# Designing an antibody Fv against a Sphingomonadaceae STAS domain-containing protein

Target sequence: MPIRLFKRKAVLSGEVDVETAETLHAWLIEAPGRTIDLGGCTHIHPACVQVVLASGAPVLALPADADLHGWLAPLFSPD

Starting Fv, numbered sequentially along each chain: VH: QVQLQQSGAELARPGASVKLSCKATGYTSDFHMMQWVKQRPGQGMEWIGAIFEYYGTTRYTQKFKGKATLTADKSSSTAFMQLRSLASEDSAVYYCARVVFRGFGFTELYWGQGTTLTVSS VL: QAVVTQESALTTSPGETVTLTCRSSTGAGALIYGGNWVQEKPDHLFTGLIGGGNKRNPGVPARFSGSLIGDKAALTITGAQTEDEAIYFCALLRRARLVFGGGTKLTVL

Predicted complex (target, then binder):
């Protein structure tokens, strides 16, 4: 499953496509204070990366895959 | 190969606005990020902001909020920076820089040739 | 706010190996994927040399290499040439922003 929505956390996994980005976007605008876990992603569509960037939501985990980690770490590094 | 071509030198009066451009060629990517940098003599490199061209998401240094506005035209692969309410401290060379993601954690940073802005009374 | 620190100046001679260093206040981890080396030559000519993952940009001479040494990013010029006299910036891409060091002026005598 590419996205699982909990009360205050979205967990993304596998291949995250544009439809998943739209689902995530709708969920993020419903309420503030939500967080995102990207640790399970094996692919992530650029639309989803920009949804996460625009939301300002904290990113709790990044993928272990070196390609994705290297792409996302400069964008979403924790403080 | 990625190339960034910036618009030509600008001469402006205090209080005016100017719109600088940066056209990218030689690369197609699903994710585009353009950075903007200011360099004044003796001041080093100052980051202004960035634009992510897919949805037009922007980031700015606090100093440049209200001073700079970043936009992009995806059809022409051109990014723009408008500077408003120009003053003498805005005289500088302005660079665009593009971050290119190559996979496997590799990135490349490409630079435009710079645009000189002179603000004089 | 991340702070990037570099040597202000270094001197070398043609044929020598010289190493420039870059430290980030956010630690060496940030430099692995976000660290970039940029060369500034006269007339504001900026060239990206080494990018994230220590990858050499296309067309950059093989004498330039990037690495991590301890908690620092390092730019090594193996067999420096007189044309390598320039200012070298460490630029960190972090949280979608570029953070610049003060630059290292390399003199090749």
């Amino acid at each position: 499953m590419p996205i699982r929505l909990f009360k205050r956390k979205a967990v993304l996994s596998g291949e995250v496509d544009v439809e998943t980005a739209e689902t995530l976007h709708a969920w993020l605008i419903e309420a503030p204070g939500r967080t995102i876990d990207l640790g399970g992603c094996t692919h992530i569509h650029p639309a989803c990366v920009q949804v996460v960037l625009a939301s300002g939501a904290p990113v709790l985990a990044l993928p272990a895959d070196a390609d994705l980690h290297g792409w996302l770490a400069p964008l979403f590094s924790p403080d | 190969q990625v190339q960034l071509q910036q618009s030509g030198a600008e001469l402006a009066r205090p209080g005016a606005s100017v719109k600088l451009s940066c056209k990218a060629t030689g690369y197609t990517s699903d994710f585009h990020m353009m950075q903007w940098v200011k360099q004044r003599p003796g001041q080093g490199m100052e980051w202004i902001g960035a634009i992510f061209e897919y949805y037009g998401t922007t980031r700015y240094t606090q100093k440049f909020k209200g001073k700079a506005t970043l936009t992009a035209d995806k059809s022409s692969s051109t990014a723009f920076m408008q500077l408003r309410s120009l003053a003498s401290e805005d005289s500088a060379v302005y660079y665009c820089a593009r971050v290119v993601f190559r996979g496997f954690g590799f990135t490349e940073l490409y630079w435009g040739q710079g645009t000189t802005l002179t603000v004089s009374s | 706010q991340a702070v990037v620190t570099q040597e202000s100046a270094l001197t070398t001679s043609p044929g020598e190996t010289v190493t420039l260093t870059c430290r980030s206040s956010t630690g060496a981890g940030a430099l692995i994927y976000g660290g970039n080396w940029v060369q500034e030559k006269p007339d504001h000519l900026f060239t990206g040399l080494i990018g994230g993952g220590n990858k050499r940009n296309p067309g950059v001479p093989a004498r330039f290499s990037g690495s991590l040494i301890g908690d620092k990013a390092a730019l090594t010029i193996t067999g420096a040439q007189t044309e390598d006299e320039a200012i070298y910036f460490c630029a960190l891409l972090r949280r979608a922003r570029l953070v610049f060091g003060g630059g290292t002026k390399l003199t090749v005598l």

All structures and effects on binding described here were computed, and none was measured experimentally.

## Round 1: VH D30V/R59I/G105Q

Together, these mutations were predicted to weaken binding sharply, and no reliable binding mode emerged. In the parent sequence, VH Asp30 had rested on target Pro46, VH Arg59 had hydrogen-bonded to the target Leu53 backbone, and VH Gly105 had grazed the surface. Isoleucine's side chain cannot donate that bond, which may have contributed.

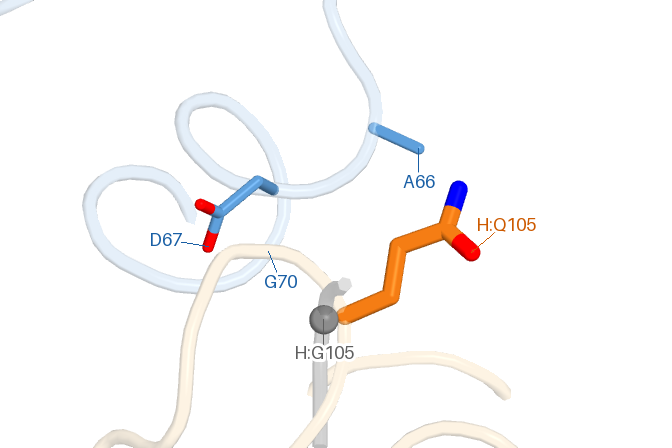
VH G105Q laid onto the parent pose near target Ala66, Asp67 and Gly70, with the old side chain gray, the new one orange and target residues blue. In every panel, a dashed line is a polar contact in that particular model; the text follows the consensus of the predictions, so the two can differ.

## Round 2: VH F31K and VL Y33H/R95I

This combination was predicted to weaken binding greatly and could not be placed with confidence. VH Phe31 had covered a largely hydrophobic target patch including Pro46, Val49, Trp71 and Leu75, probably an awkward place for lysine's charge. VL Tyr33 had packed around target Gly70, while VL Arg95 had formed a salt bridge with target Asp79.

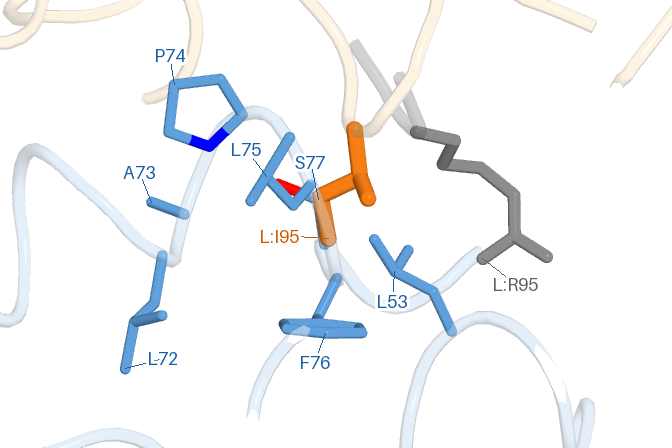
VL R95I laid onto the parent pose near target Pro74, Leu75 and Ser77.

## Round 3: VH Y54Q/G105S and VL K55N

These mutations were predicted to strengthen binding and were carried forward. VH Ser105 hydrogen-bonded to target Asp67, using a hydroxyl that glycine lacks. VH Gln54 gave up the tyrosine's packing on target Ala47 and Gln50, and VL position 55 made no lasting contact either way. The new bond was a plausible, though unisolated, source of the gain.

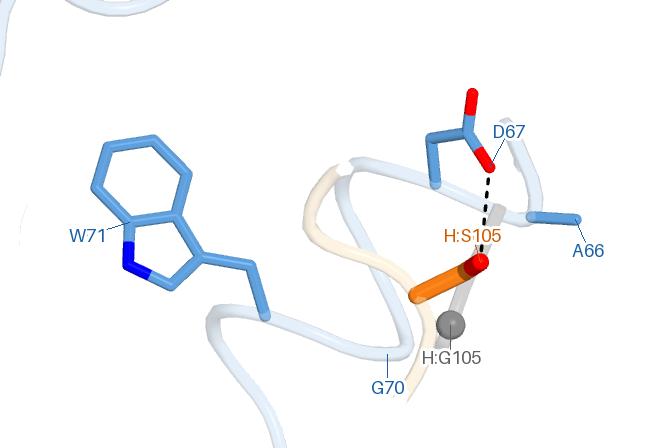
VH G105S beside target Asp67, Gly70 and Trp71.

## Round 4: VL R95N

On its own, R95N was predicted to strengthen binding, so it joined the parent sequence. Asparagine preserved the hydrogen bonds to the backbone of target Pro74 and Ser77, though not the packing on Asp79. Elsewhere, VH Thr57 gained a hydrogen bond to target Ala54, and VL Tyr33 to target Asp67. A compact polar residue apparently sufficed here.

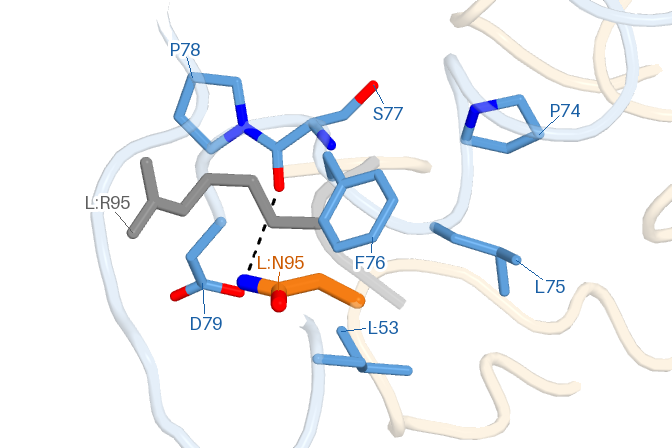
VL R95N beside target Pro74, Ser77 and Asp79.

## Round 5: VH Y55Q/F101W and VL Y33L

A large weakening of binding was predicted for this set, and the Fv adopted a different pose. VH Gln55 left the tyrosine's site at target His25, Gln50 and Val51 for the backbone around Ala31. VH Trp101 met target Ala54 instead of Trp71 and Leu75, and VL Leu33 lacked the hydroxyl to bond with target Asp67. The original aromatics may have helped orient the Fv.

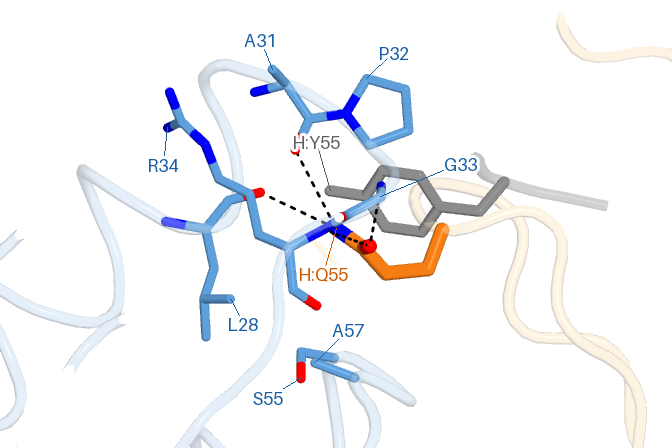
VH Y55Q near target Ala31, Pro32 and Arg34, with the old binder laid onto the new pose.

## Round 6: VH R102L

This single mutation was predicted to weaken binding substantially. Neither side chain touched the target consistently, but neighboring VH Phe101 lost its packing on target Trp71, suggesting an indirect effect through CDR-H3.

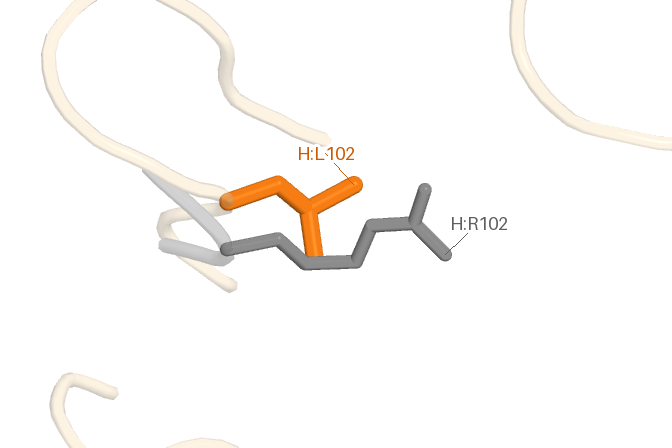
VH R102L, with no target residue close enough to draw.

## Round 7: VH Y55F/F104H/S105G

The three changes were predicted to weaken binding markedly. VH Phe55 kept target Gln50 and Val51 but lost His25. VH His104 hydrogen-bonded to target Asp67 while giving up the phenylalanine's contacts with Trp71, and VH Gly105 only skimmed the surface. The added polar contact apparently did not offset the losses.

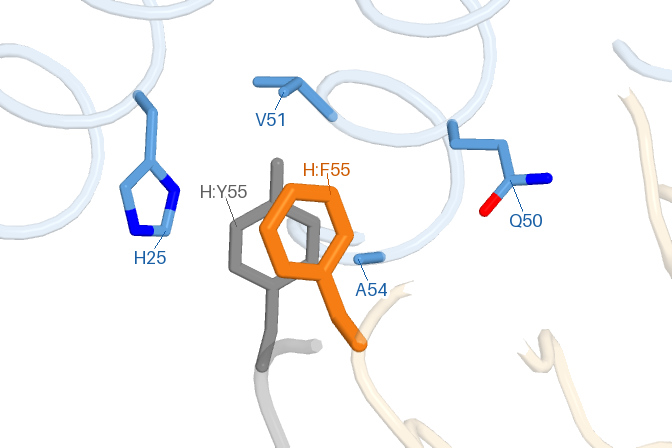
VH Y55F near target His25, Gln50 and Val51.

## Round 8: VH F106I

F106I was predicted to weaken binding. Neither residue held a target contact, yet the pose shifted: VH Phe31 gained target Trp71 and lost Leu53, while VH Asp30 left target His45 and Ala47. A change in CDR-H3 shape may have been responsible.

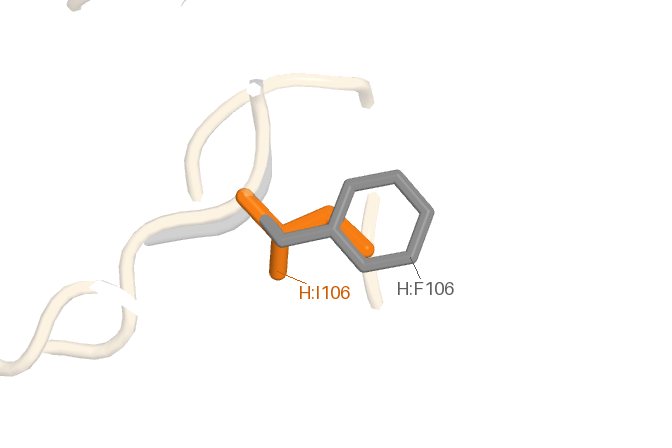
VH F106I, with the old binder laid onto the new pose and no target residue close enough to draw.

## Round 9: VH F31Y/R102L/F106I

This trio was predicted to strengthen binding and became the parent sequence. VH Tyr31 kept target Pro46 and Gln50 but exchanged Val49 and Leu53 for His45 and Ala47. VH Phe101 took over the vacated hydrophobic pair, and VH Met33 also reached target Leu53. VH Leu102 and Ile106 made only glancing contacts. Each had been unfavorable alone, so their effects evidently depended on the surrounding sequence.

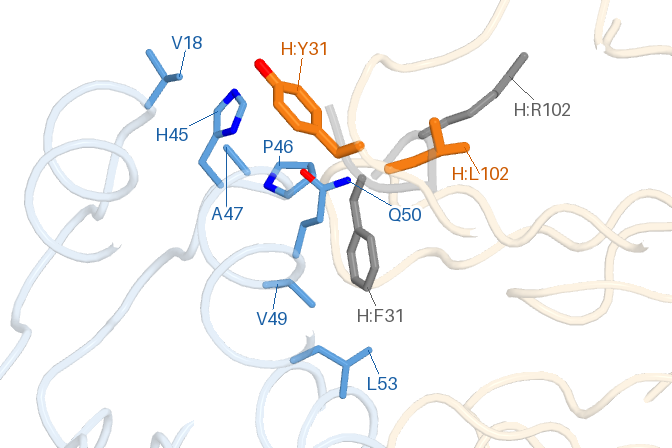
VH F31Y/R102L near target His45, Pro46, Ala47 and Gln50.

## Round 10: VH T57I/R59A and VL A30G

These substitutions were predicted to weaken binding severely, leaving no dependable pose. VH Thr57 and VL Ala30 had only brushed the target. VH Arg59, with its bond to the target Leu53 backbone, was therefore the likeliest important loss.

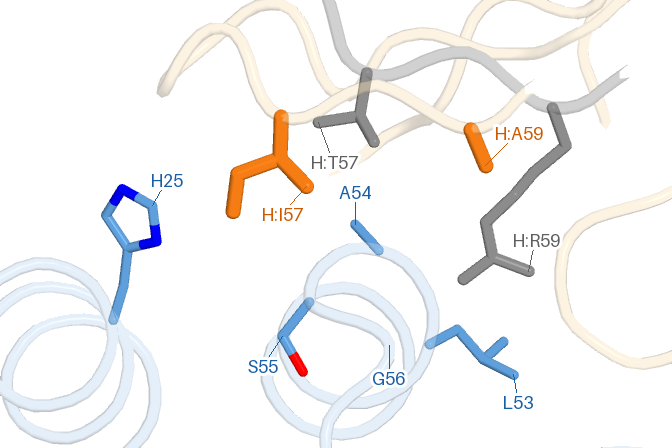
VH T57I/R59A near target Leu53, Ala54 and Ser55.

## Round 11: VH R59L and VL G29S/L31Y

Here the mutations were predicted to weaken binding drastically, with the placement again unresolved. Neither VL position had engaged the target steadily. Isoleucine, alanine and leucine at VH 59 had now all accompanied loss of the pose, suggesting a need for arginine's long hydrogen-bond donor, although none was tested alone.

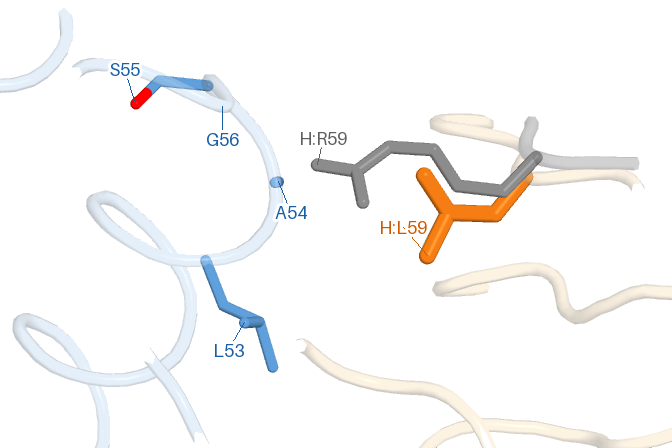
VH R59L laid onto the parent pose near target Leu53 and Ala54.

## Round 12: VH Y55H/L102R/G103E

Binding was predicted to weaken greatly with this set, and no convincing complex formed. VH Tyr55 had packed on target His25, Gln50 and Ala54, where the smaller, more polar histidine may have fitted poorly. VH Leu102 and Gly103 had only grazed target Pro46.

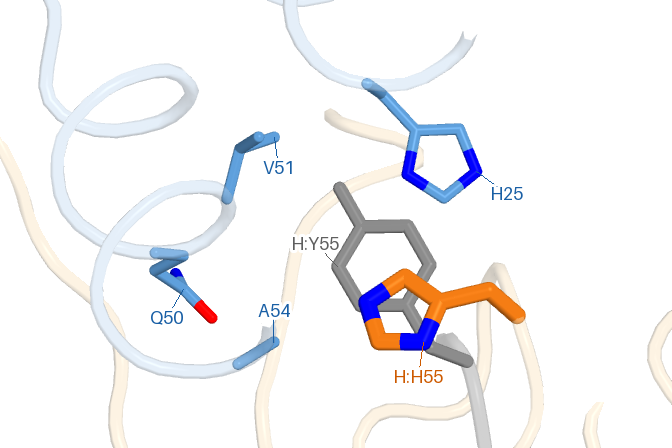
VH Y55H near target His25, Gln50 and Ala54.

## Round 13: VH Y31V/T58A and VL G29V

This variant was predicted to weaken binding considerably. The shorter VH Val31 lost target His45, while VH Met33 lost target Leu53 and VH Phe101 lost both Val49 and Leu53. VH position 58 stayed out of contact. New packing by VL Val29 on target Gly70 and VH Phe104 around target Trp71 apparently could not compensate.

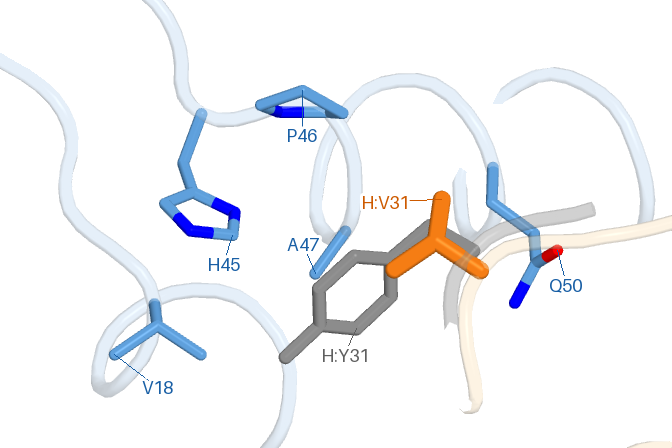
VH Y31V near target His45, Pro46, Ala47 and Gln50.

## Round 14: VH Y31K/I106Y and VL G29I

These mutations were predicted to weaken binding steeply, and the pose shifted. VH Lys31 abandoned the tyrosine's site for target Trp71, and VH His32 lost its backbone hydrogen bond with target Gln50. VH Tyr106 and VL Ile29 found no stable contact. As in round 2, a flexible, charged lysine seemed a poor substitute for a ring.

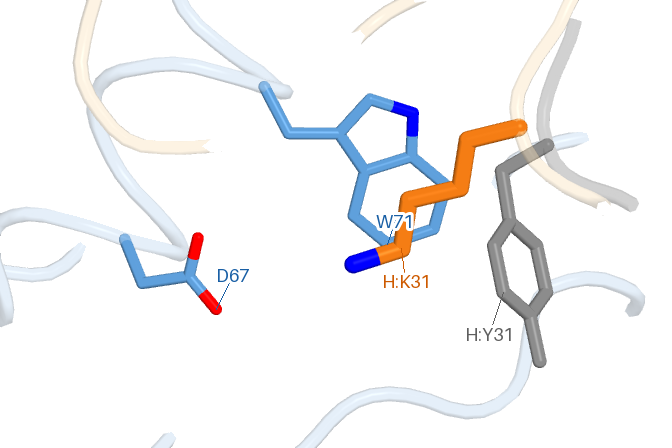
VH Y31K near target Asp67 and Trp71, with the old binder laid onto the new pose.

## Round 15: VL L93F

L93F alone was predicted to weaken binding by a wide margin. Both side chains packed on target Leu75, but VH Met33 lost target Leu53 and VH Phe101 lost target Val49. The bulkier ring probably disturbed the neighboring hydrophobic packing.

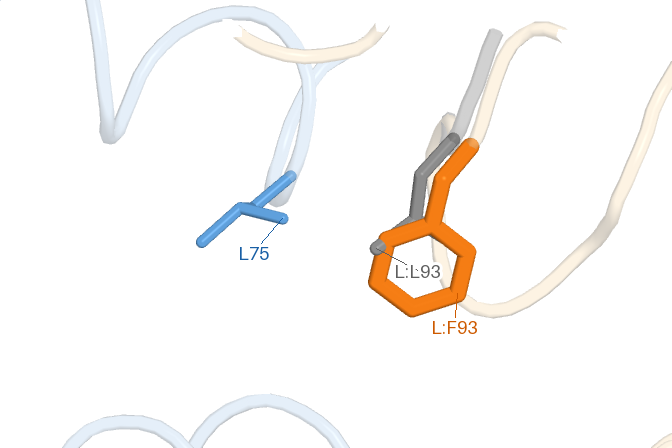
VL L93F beside target Leu75.

## Round 16: VH Y55F/G103E and VL I32Y

This group was predicted to strengthen binding and was retained. VH Glu103 hydrogen-bonded to target His43 and packed on His45 and Pro46, a reach that glycine lacked. VH Phe55 added target Val51 to the tyrosine's contacts, while VL position 32 made no steady contact. Both VH mutations had appeared in unfavorable sets (rounds 7 and 12), so context again seemed to matter.

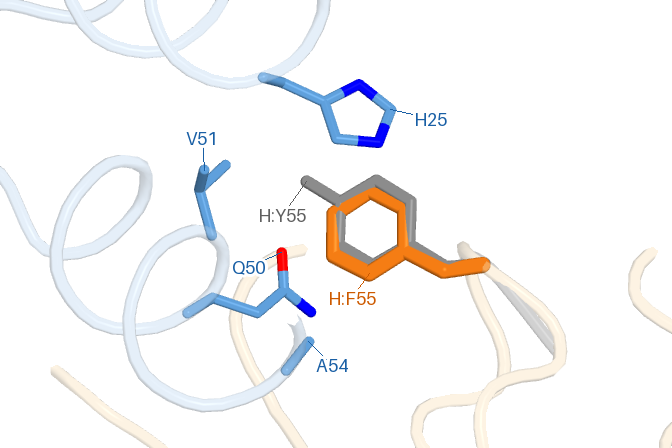
VH Y55F near target His25, Gln50, Val51 and Ala54.

## Round 17: VL G34A

G34A was predicted to leave binding essentially unchanged and was not kept. Its methyl group packed on target Pro74, which glycine had only grazed, but that small contact brought no evident benefit.

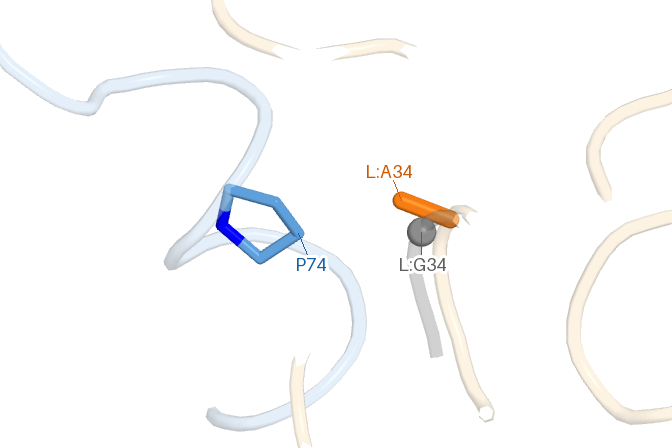
VL G34A beside target Pro74.

## Round 18: VH Y31L/H32N/E103T

Combined, these changes were predicted to weaken binding heavily. Of the tyrosine's partners, VH Leu31 kept only target Ala47. VH Asn32 lost the backbone hydrogen bond with target Gln50, and the shorter VH Thr103 no longer bonded to target His43. These losses probably loosened the hold around target Pro46.

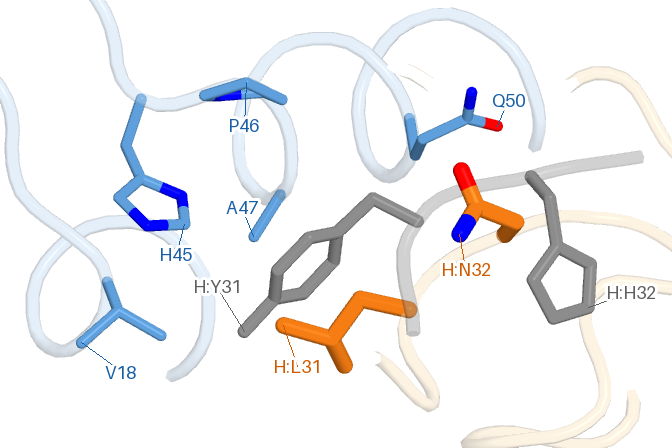
VH Y31L/H32N near target Pro46, Ala47 and Gln50.

## The resulting design

The best design came from round 16 and carried VH F31Y/Y54Q/Y55F/R102L/G103E/G105S/F106I and VL I32Y/K55N/R95N. Its interface was modelled confidently, and it was predicted to bind far more strongly than the starting Fv.

Final sequence: VH: QVQLQQSGAELARPGASVKLSCKATGYTSDYHMMQWVKQRPGQGMEWIGAIFEQFGTTRYTQKFKGKATLTADKSSSTAFMQLRSLASEDSAVYYCARVVFLEFSITELYWGQGTTLTVSS VL: QAVVTQESALTTSPGETVTLTCRSSTGAGALYYGGNWVQEKPDHLFTGLIGGGNNRNPGVPARFSGSLIGDKAALTITGAQTEDEAIYFCALLRNARLVFGGGTKLTVL

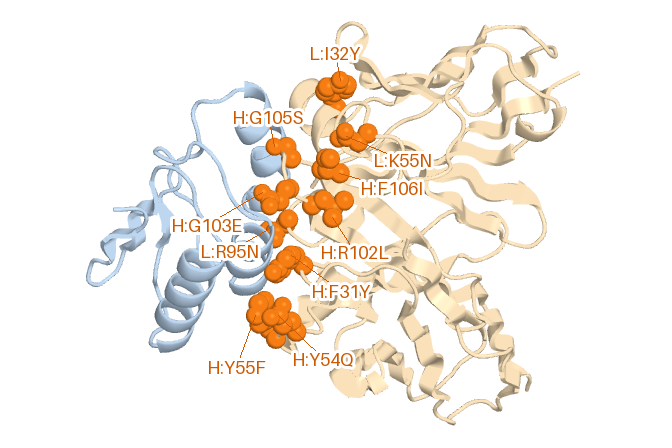
The final complex, with the target pale blue, the binder pale orange and side chains that differ from the start as orange spheres.

## What the predictions favored

The predictions favored aromatic coverage of the target surface from His45 to Ala54: tyrosine at VH 31 against Pro46, Ala47 and Gln50, and phenylalanine at VH 55 against Gln50, Val51 and Ala54. Target Val49, Leu53 and Leu75 called for closely fitted hydrophobic groups, supplied by VH Met33, Phe52 and Phe101 and VL Leu93.

Around this core, the preferred designs placed polar side chains: VH Arg59 at the target Leu53 and Ala54 backbone, VH Glu103 at target His43, VL Tyr33 at target Asp67, and VL Asn95 along target Pro74, Ser77 and Asp79.

The predictions argued against extra bulk at VL 93 and, less directly because other mutations accompanied them, against aliphatic residues or lysine at VH 31, glutamine or histidine at VH 55, and nonpolar replacements for VH Arg59. Changes at VH 102 and 106 were unfavorable singly and were favored only together with VH Tyr31.